Variants of a nanobody against holo-[acyl-carrier-protein] synthase

An arginine on a helix, within reach of both acidic and aromatic binder side chains, marks this site on holo-[acyl-carrier-protein] synthase from Saccharospirillaceae. Around it lie other arginines, a hydrophobic patch and a glycine-rich loop. All structures and outcomes here are model predictions, plausible but untested by experiment.

Target sequence: MKGIGTDIVQIERIEQTLAKQGERFIRRILTEPEQALYHQRHQSIRFLANRFAAKEAISKALGTGISGGIRFTDIEVIPNAQGMPCVSLYNQAKLQLDSLQAEHVLVSLSDEKAYCVAFATCL

Starting nanobody (VHH): DVQLVESGGGLVQPGGSLRLSCVASGFTISSYLTGWVRQAPGKGLEWVSEIYSDGDTDYADSVKGRFAISRDNAKNTLYLQMNRLKPEDTAVYYCARGEVFFGAIEYAGQGTQVTVSS

Backbone model:
């Protein structure tokens, strides 16, 4: 295990930010494939909160956090056929994974009515 | 220690221009997402602009076309050029490091007052 990160997100805060910032918020957080999935999920606030939490946790596992040169869109989380979240890294996020001499990023998500939680590890 | 020090605020007439500066210390400004937020009297923080490590910029709709964010990496300094200023631009302007668009500010300065009044 070469890195670990966790994040907890209040869903209402995501909803408030989306109401304030509109589509710019979506484009800042989601890759194009994730935007397609978001629309398939009927523009779910919970989906956005889960992706926000997941990408924050992944960036912490990489050791940088988002502000350290990694964009949210450098991280992509798409479910496989079994519904498991699969992480793809691009650009600075990929370079950071390589600098840790890690091969994989795993993420696990859980949520309740008010909160989303993400846990990520680099292996 | 990480520090951000804003300067360049002042009183200016509507339609005027002003350039804010923010000197960063304790980190390399070009390696981080940095930007500007402002707080008008009696209001909450409003995201204004940001510049990514690769040089991409973004702006709030209320300032787009009038404000320009830039940086000088040799001086480790962030700038905000403000043109065609309006009374509604009156605020304390803060330089910040972090996801300022999302309100996740890691570090911010003490702020510099901009007052737009005839």
């Amino acid at each position: 295990m070469k890195g670990i990160g966790t994040d907890i997100v209040q869903i209402e805060r995501i909803e408030q930010t989306l109401a304030k910032q509109g589509e710019r918020f979506i484009r800042r957080i989601l890759t194009e494939p994730e935007q397609a999935l978001y629309h398939q999920r009927h523009q779910s606030i919970r989906f956005l909160a889960n992706r926000f939490a997941a990408k924050e946790a992944i960036s912490k596992a990489l050791g940088t956090g988002i502000s350290g040169g990694i964009r949210f869109t450098d991280i992509e989380v798409i479910p496989n056929a079994q519904g498991m979240p699969c992480v793809s890294l691009y650009n600075q996020a990929k370079l950071q994974l390589d600098s840790l001499q890690a091969e994989h990023v795993l993420v696990s998500l859980s949520d309740e009515k008010a909160y989303c939680v993400a846990f990520a590890t680099c292996l | 220690d990480v520090q951000l020090v804003e300067s360049g605020g002042g009183l200016v007439q509507p339609g005027g221009s002003l350039r804010l500066s923010c000197v960063a210390s304790g980190f390399t400004i070009s390696s981080y997402l940095t930007g500007w937020v402002r707080q008008a009297p009696g209001k909450g923080l409003e995201w204004v602009s940001e510049i990514y490590s690769d040089g991409d910029t973004d702006y709030a709709d209320s300032v787009k076309g009038r404000f320009a964010i830039s940086r000088d990496n040799a001086k480790n300094t962030l700038y905000l050029q403000m043109n065609r200023l309006k009374p509604e631009d009156t605020a304390v302007y803060y330089c910040a490091r972090g996801e300022v668009f999302f309100g996740a500010i890691e570090y911010a300065g003490q702020g510099t007052q901009v007052t737009v009044s005839s």

Numbering is sequential along each chain and follows no antibody scheme. Residues belong to the binder unless identified as the target's. Each candidate is built on and compared with the baseline, the best design so far.

(1) Relative to the baseline, F101R+F102R is predicted to disfavor complex formation. F101 lies against target Q21, R24, F25 and R28, and F102 against target F25, R28, I29, F52 and F72. The candidate cannot be placed reliably, but it presumably trades hydrophobic packing for positive charge beside target arginines.

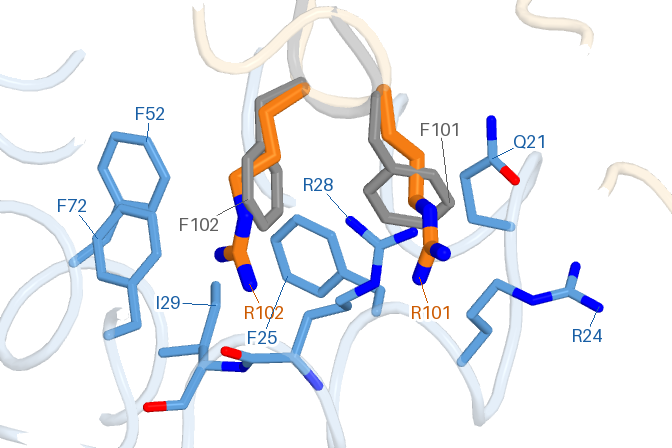
F101R+F102R laid onto the baseline pose, with old side chains gray, new ones orange, and target residues including F25, R28 and F52 blue. In every panel, a dashed line is a polar contact in that particular model; only those that persist from model to model count as bonds in the text.

(2) Variant E50R+S53A behaves in the model as a compromised binder. E50 forms a salt bridge with target R28, whereas S53 only grazes target G69. The new contacts are uncertain, but charge reversal at position 50 probably turns attraction into repulsion.

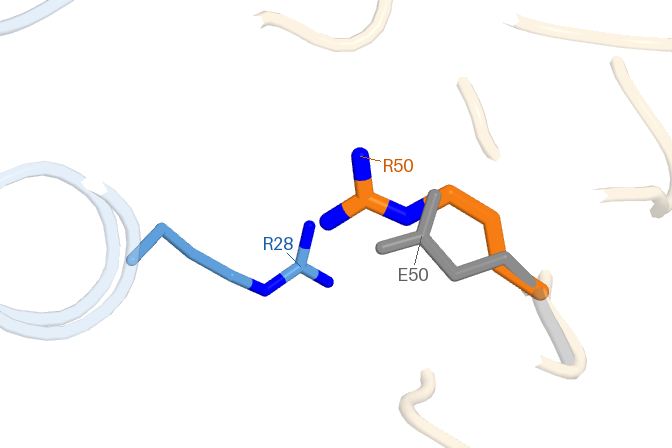
E50R superposed on the baseline pose, beside target R28.

(3) F101Q+F102L: a worse predicted binder. Both rings are removed from the patch around target F25, and no dependable pose emerges. Glutamine is polar and leucine smaller than phenylalanine, so lost packing may be costly even without added charge.

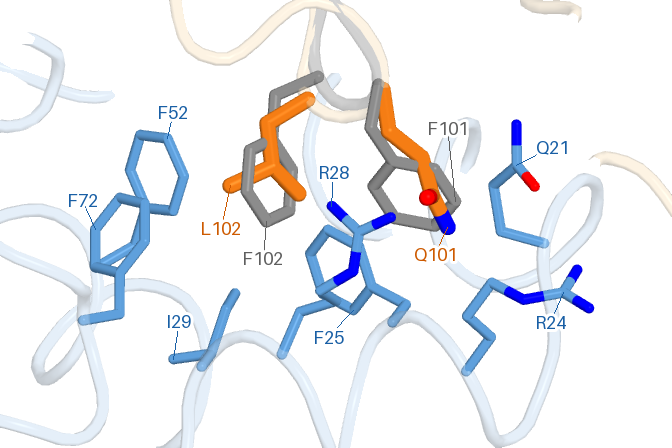
F101Q+F102L laid onto the baseline pose, near target F25, R28, I29 and F52.

(4) Against the baseline, D56Q+D58W is expected to hinder complex formation. D56 pairs with target R71, and D58 with target R24 and R28. The replacements have no well-defined placement, but neutral side chains cannot keep these salt bridges, which likely explains the decline.

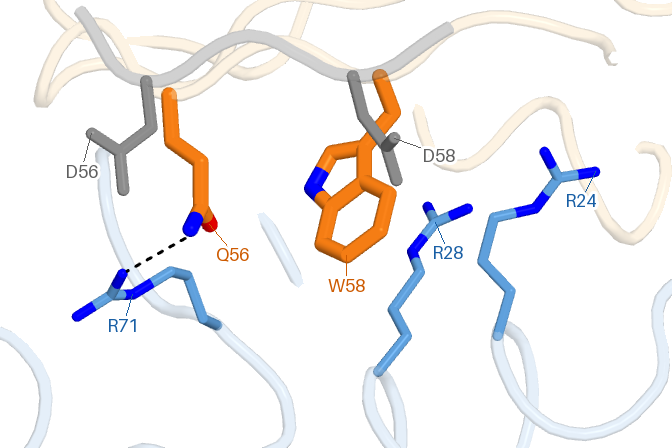
D56Q+D58W with target R24, R28 and R71.

(5) Variant F102P+E106I is modelled as a poorer binder. It gives up the ring that meets target F52 and F72, along with the carboxylate that hydrogen-bonds to target S67. Proline may also distort the binder's third hypervariable loop (CDR3), though the bound geometry is unresolved.

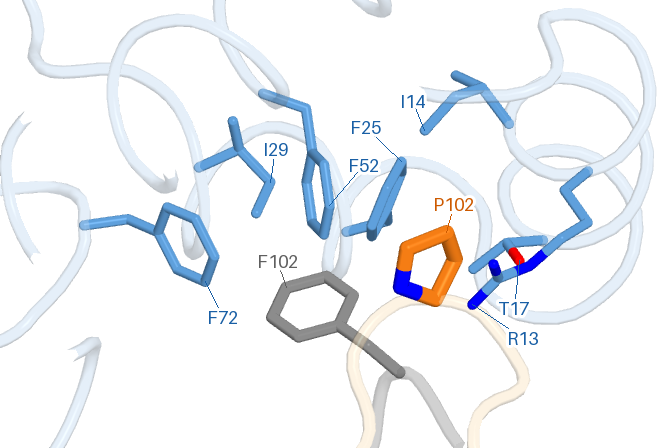
F102P amid target residues including F25, I29, F52 and F72.

(6) Y59F+F102H: weaker predicted binding. Y59 hydrogen-bonds to target R24 through its backbone, which phenylalanine could also do. Suspicion therefore falls on the smaller, more polar histidine in the hydrophobic patch, although the pose is uncertain and neither mutation is tested alone.

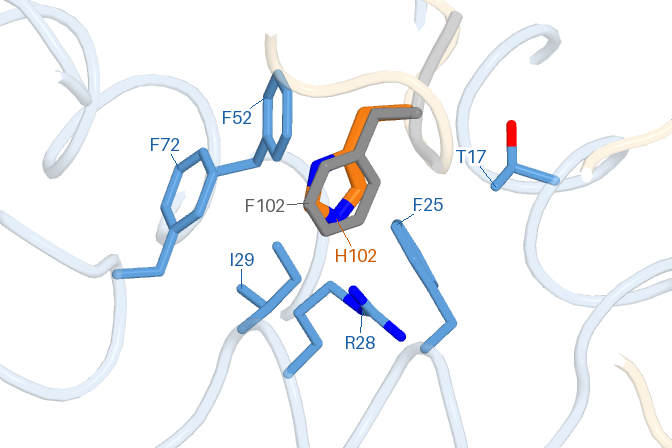
F102H near target F25, R28, I29, F52 and F72.

(7) Compared with the baseline, F102M+E106P is computed to disfavor association. No reliable arrangement is found. Methionine is hydrophobic but may fit the target's phenylalanines less well than a flat ring, while proline restricts the backbone and removes the side chain bonded to target S67.

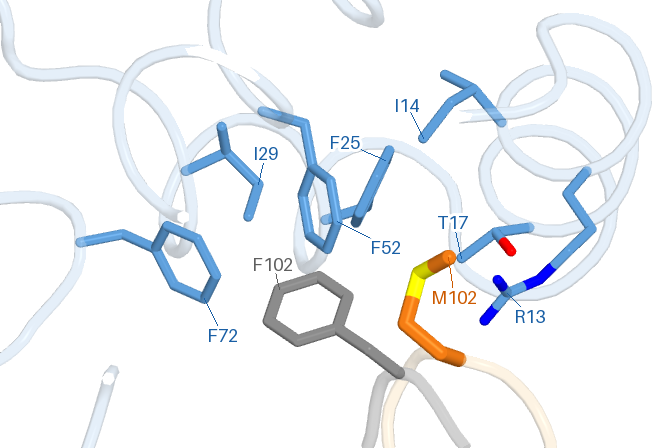
F102M with target residues including F25, I29, F52 and F72.

(8) Variant Y32M+E50G acts as an impaired binder in the model. Y32 rests on target G68, and E50 pairs with target R28. Glycine cannot replace that salt bridge, a plausible cause of the loss, while the methionine's contacts remain unknown.

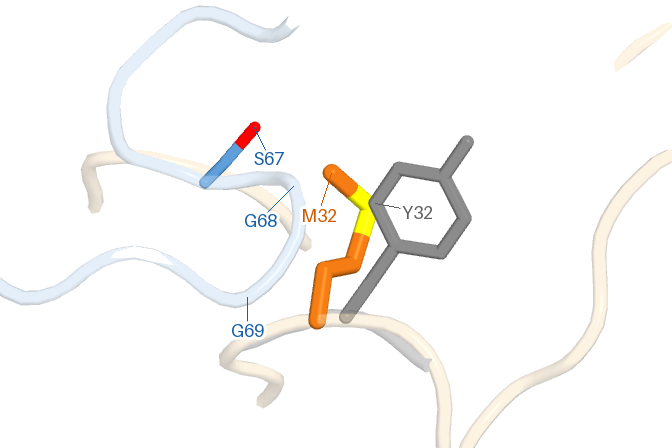
Y32M superposed on the baseline pose, by target S67, G68 and G69.

(9) S31L+E106I: lower expected affinity. S31 only brushes the target loop from S67 to G69, whereas E106 hydrogen-bonds to target S67. Loss of that bond is the simpler explanation, but without a trustworthy pose a penalty from leucine cannot be excluded.

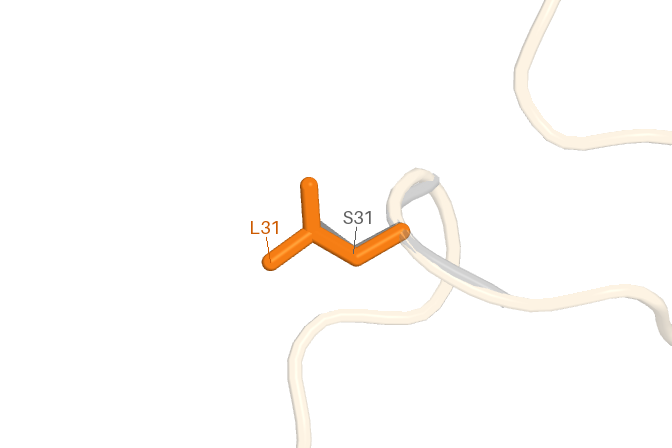
S31L laid onto the baseline pose, with no target residue close enough to draw.

(10) Relative to the baseline, D54S+A104Y is predicted to weaken the complex. Serine forfeits the salt bridge from D54 to target R71, and tyrosine adds bulk where A104 makes no steady contact. Either could be responsible, as the candidate's placement is unsettled.

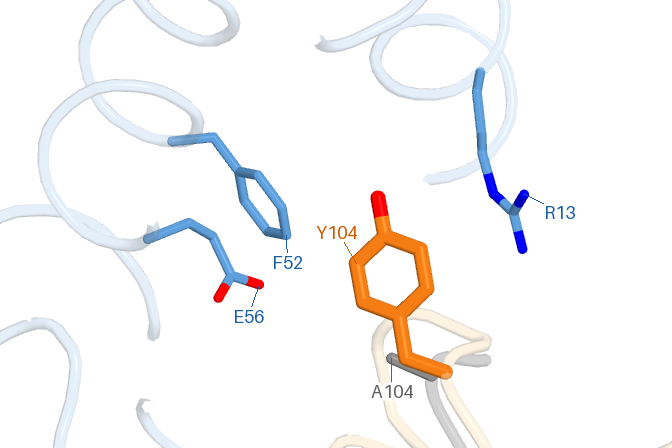
A104Y with target R13, F52 and E56.

(11) Variant S53T+D54Y is modelled as roughly equivalent to the baseline. T53 packs against target G69, which serine scarcely reaches, and Y54 exchanges the salt bridge with target R71 for contact with target Q92. F102 gains a backbone hydrogen bond to target R13 and loses its packing against target R28. These changes may offset one another, and the mutations are not retained.

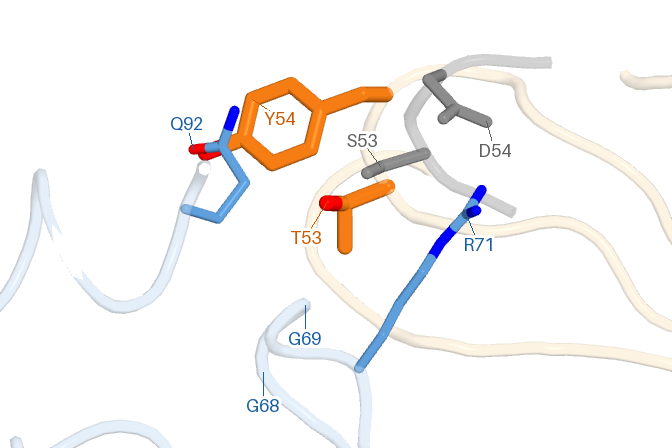
S53T+D54Y with target G68, G69, R71 and Q92.

(12) F101L+F102P: a worse binder by prediction. The aromatic contacts around target F25 are lost, and what replaces them is unclear. Both new residues are nonpolar, suggesting that this patch also depends on side-chain size, ring shape or loop conformation.

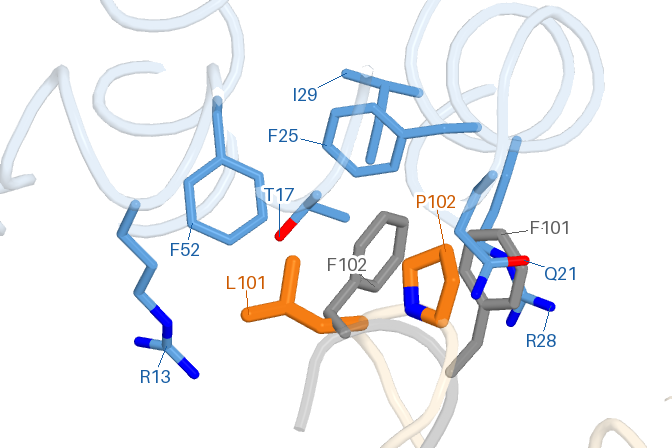
F101L+F102P near target Q21, F25, R28, I29 and F52.

(13) Against the baseline, F101M+E106L is expected to disfavor binding. F102 is kept, but the ring lying along the target helix from Q21 to R28 is removed, as is the polar partner of target S67. The model settles on no clear pose, and both losses may contribute.

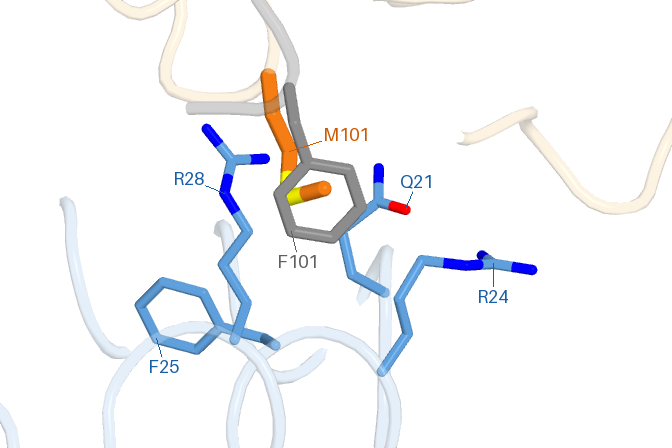
F101M with target Q21, R24, F25 and R28.

(14) Variant E50R+D54L is computed to be a compromised binder. It removes the acids paired with target R28 and R71, and its own contacts are undetermined. Because candidate 11 tolerates losing D54, a positive charge facing target R28 is the likelier cause.

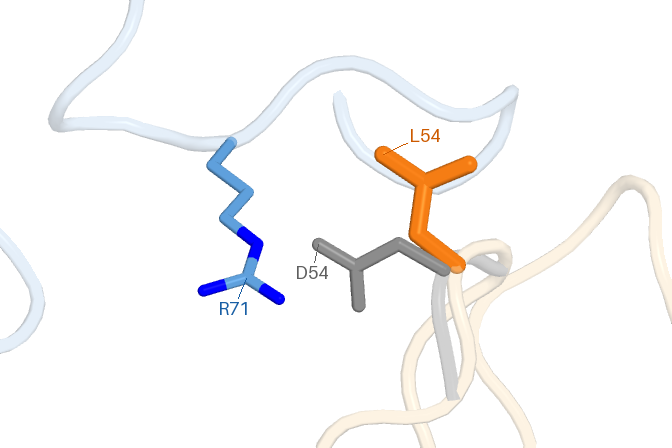
D54L superposed on the baseline pose, beside target R71.

(15) F101I+F102P: poorer modelled binding. Branched isoleucine and compact proline probably cannot cover the surface that the two rings occupy around target F25 and I29. The pose is doubtful, and the result agrees with the other candidates carrying F102P.

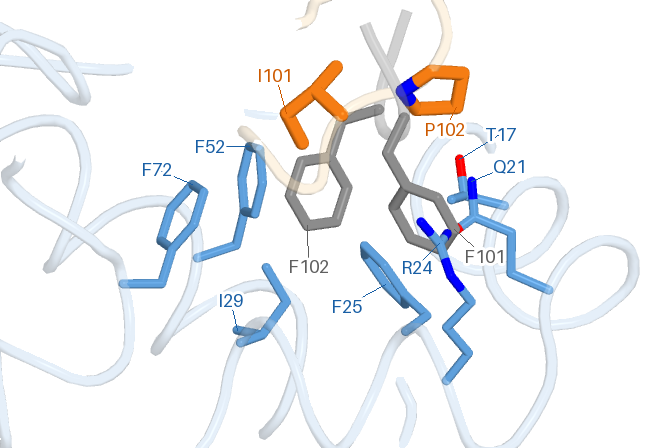
F101I+F102P among target residues including R24, F25, I29 and F72.

(16) Relative to the baseline, Y32N+E50D is predicted to favor complex formation. D50 keeps the salt bridge with target R28, which now also pairs with E99. N32 gives up the tyrosine's packing against target G68 and only skims target S67. The shorter acid may let target R28 engage both carboxylates, but neither mutation can be credited alone. This candidate becomes the baseline.

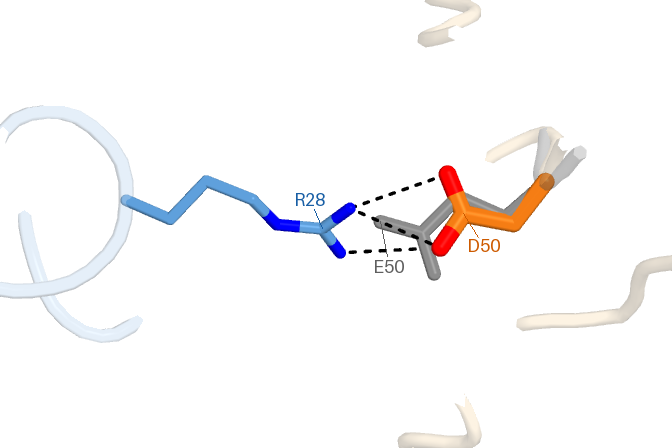
E50D with target R28.

(17) Variant D58E+E106L behaves in the model as a severely compromised binder. D58 bridges target R24 and R28, and glutamate keeps the charge but may be too long for that geometry. Leucine cannot supply the side-chain hydrogen bond to target S67. With no credible pose, the size of the loss is unexplained.

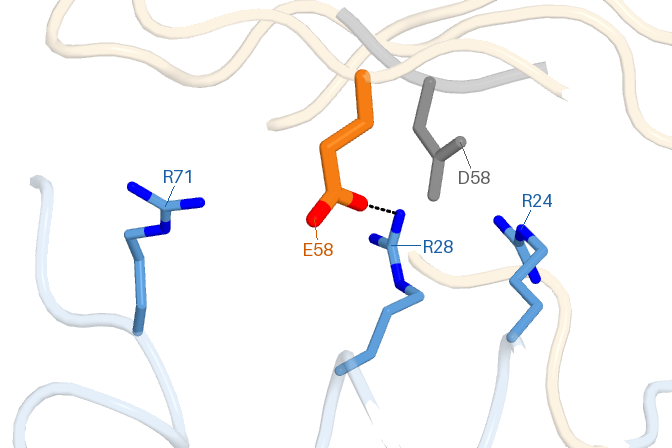
D58E with target R24, R28 and R71.

(18) G103L+A104R: a far better predicted binder. Neither original residue contacts the target steadily. L103 now makes a backbone hydrogen bond to target R13, while R104 forms salt bridges with target D7 and E56, hydrogen-bonds to the backbone of target I8 and lies against target F52. Elsewhere, L33 packs against target S67, with a hydrogen bond between their backbones. These gains appear to outweigh the loss of the bridge from E99 to target R28 and the like charges now close together, R104 by target R13 and E99 by target E56. Arginine's length and charge suit this acidic part of the site, although the two mutations are not tested separately. Both are retained.

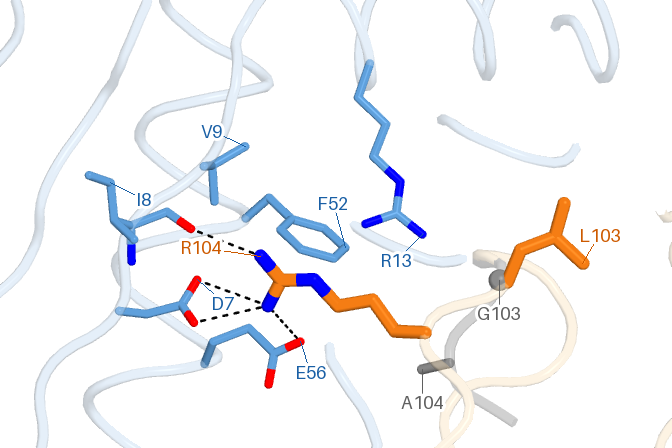
G103L+A104R with target D7, I8, V9, R13, F52 and E56.

The best design in the series is Y32N+E50D+G103L+A104R. Its predicted binding ranks far above that of the start, and its interface is modelled with moderate confidence.

Final nanobody: DVQLVESGGGLVQPGGSLRLSCVASGFTISSNLTGWVRQAPGKGLEWVSDIYSDGDTDYADSVKGRFAISRDNAKNTLYLQMNRLKPEDTAVYYCARGEVFFLRIEYAGQGTQVTVSS

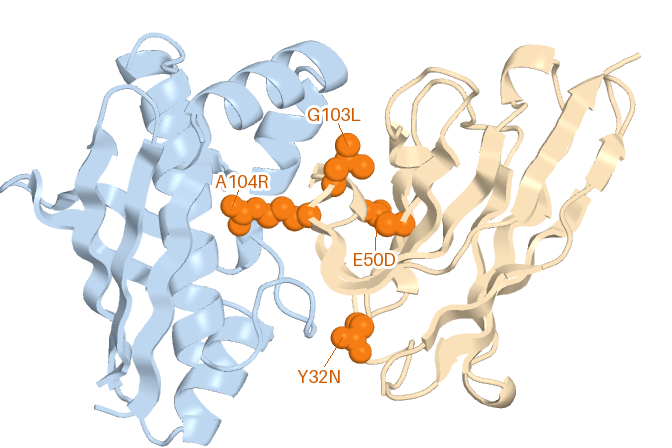
The final complex, with the target pale blue, the binder pale orange and side chains that differ from the start as orange spheres.

The predictions favor a binder that covers the hydrophobic patch and matches the charges around it. Phenylalanines at 101 and 102 together cover target F25, I29, F52 and F72. Acids face the target's arginines: D50 meets R28, D58 meets R24 and R28, D61 meets R24, and D54 and D56 meet R71, though D54 appears replaceable in at least one context. Aspartate at 50 is favored in combination with N32. Arginine at 104, accompanied by L103, extends the interface to target D7 and E56, while E106 and the L33 backbone hold target S67.

The predictions disfavor candidates that replace either phenylalanine, remove or reverse the charge at 50, neutralize 56 and 58 together, or put a nonpolar residue at 106. Because every mutation is tested in a pair, these preferences are firmer for the combinations than for any single position.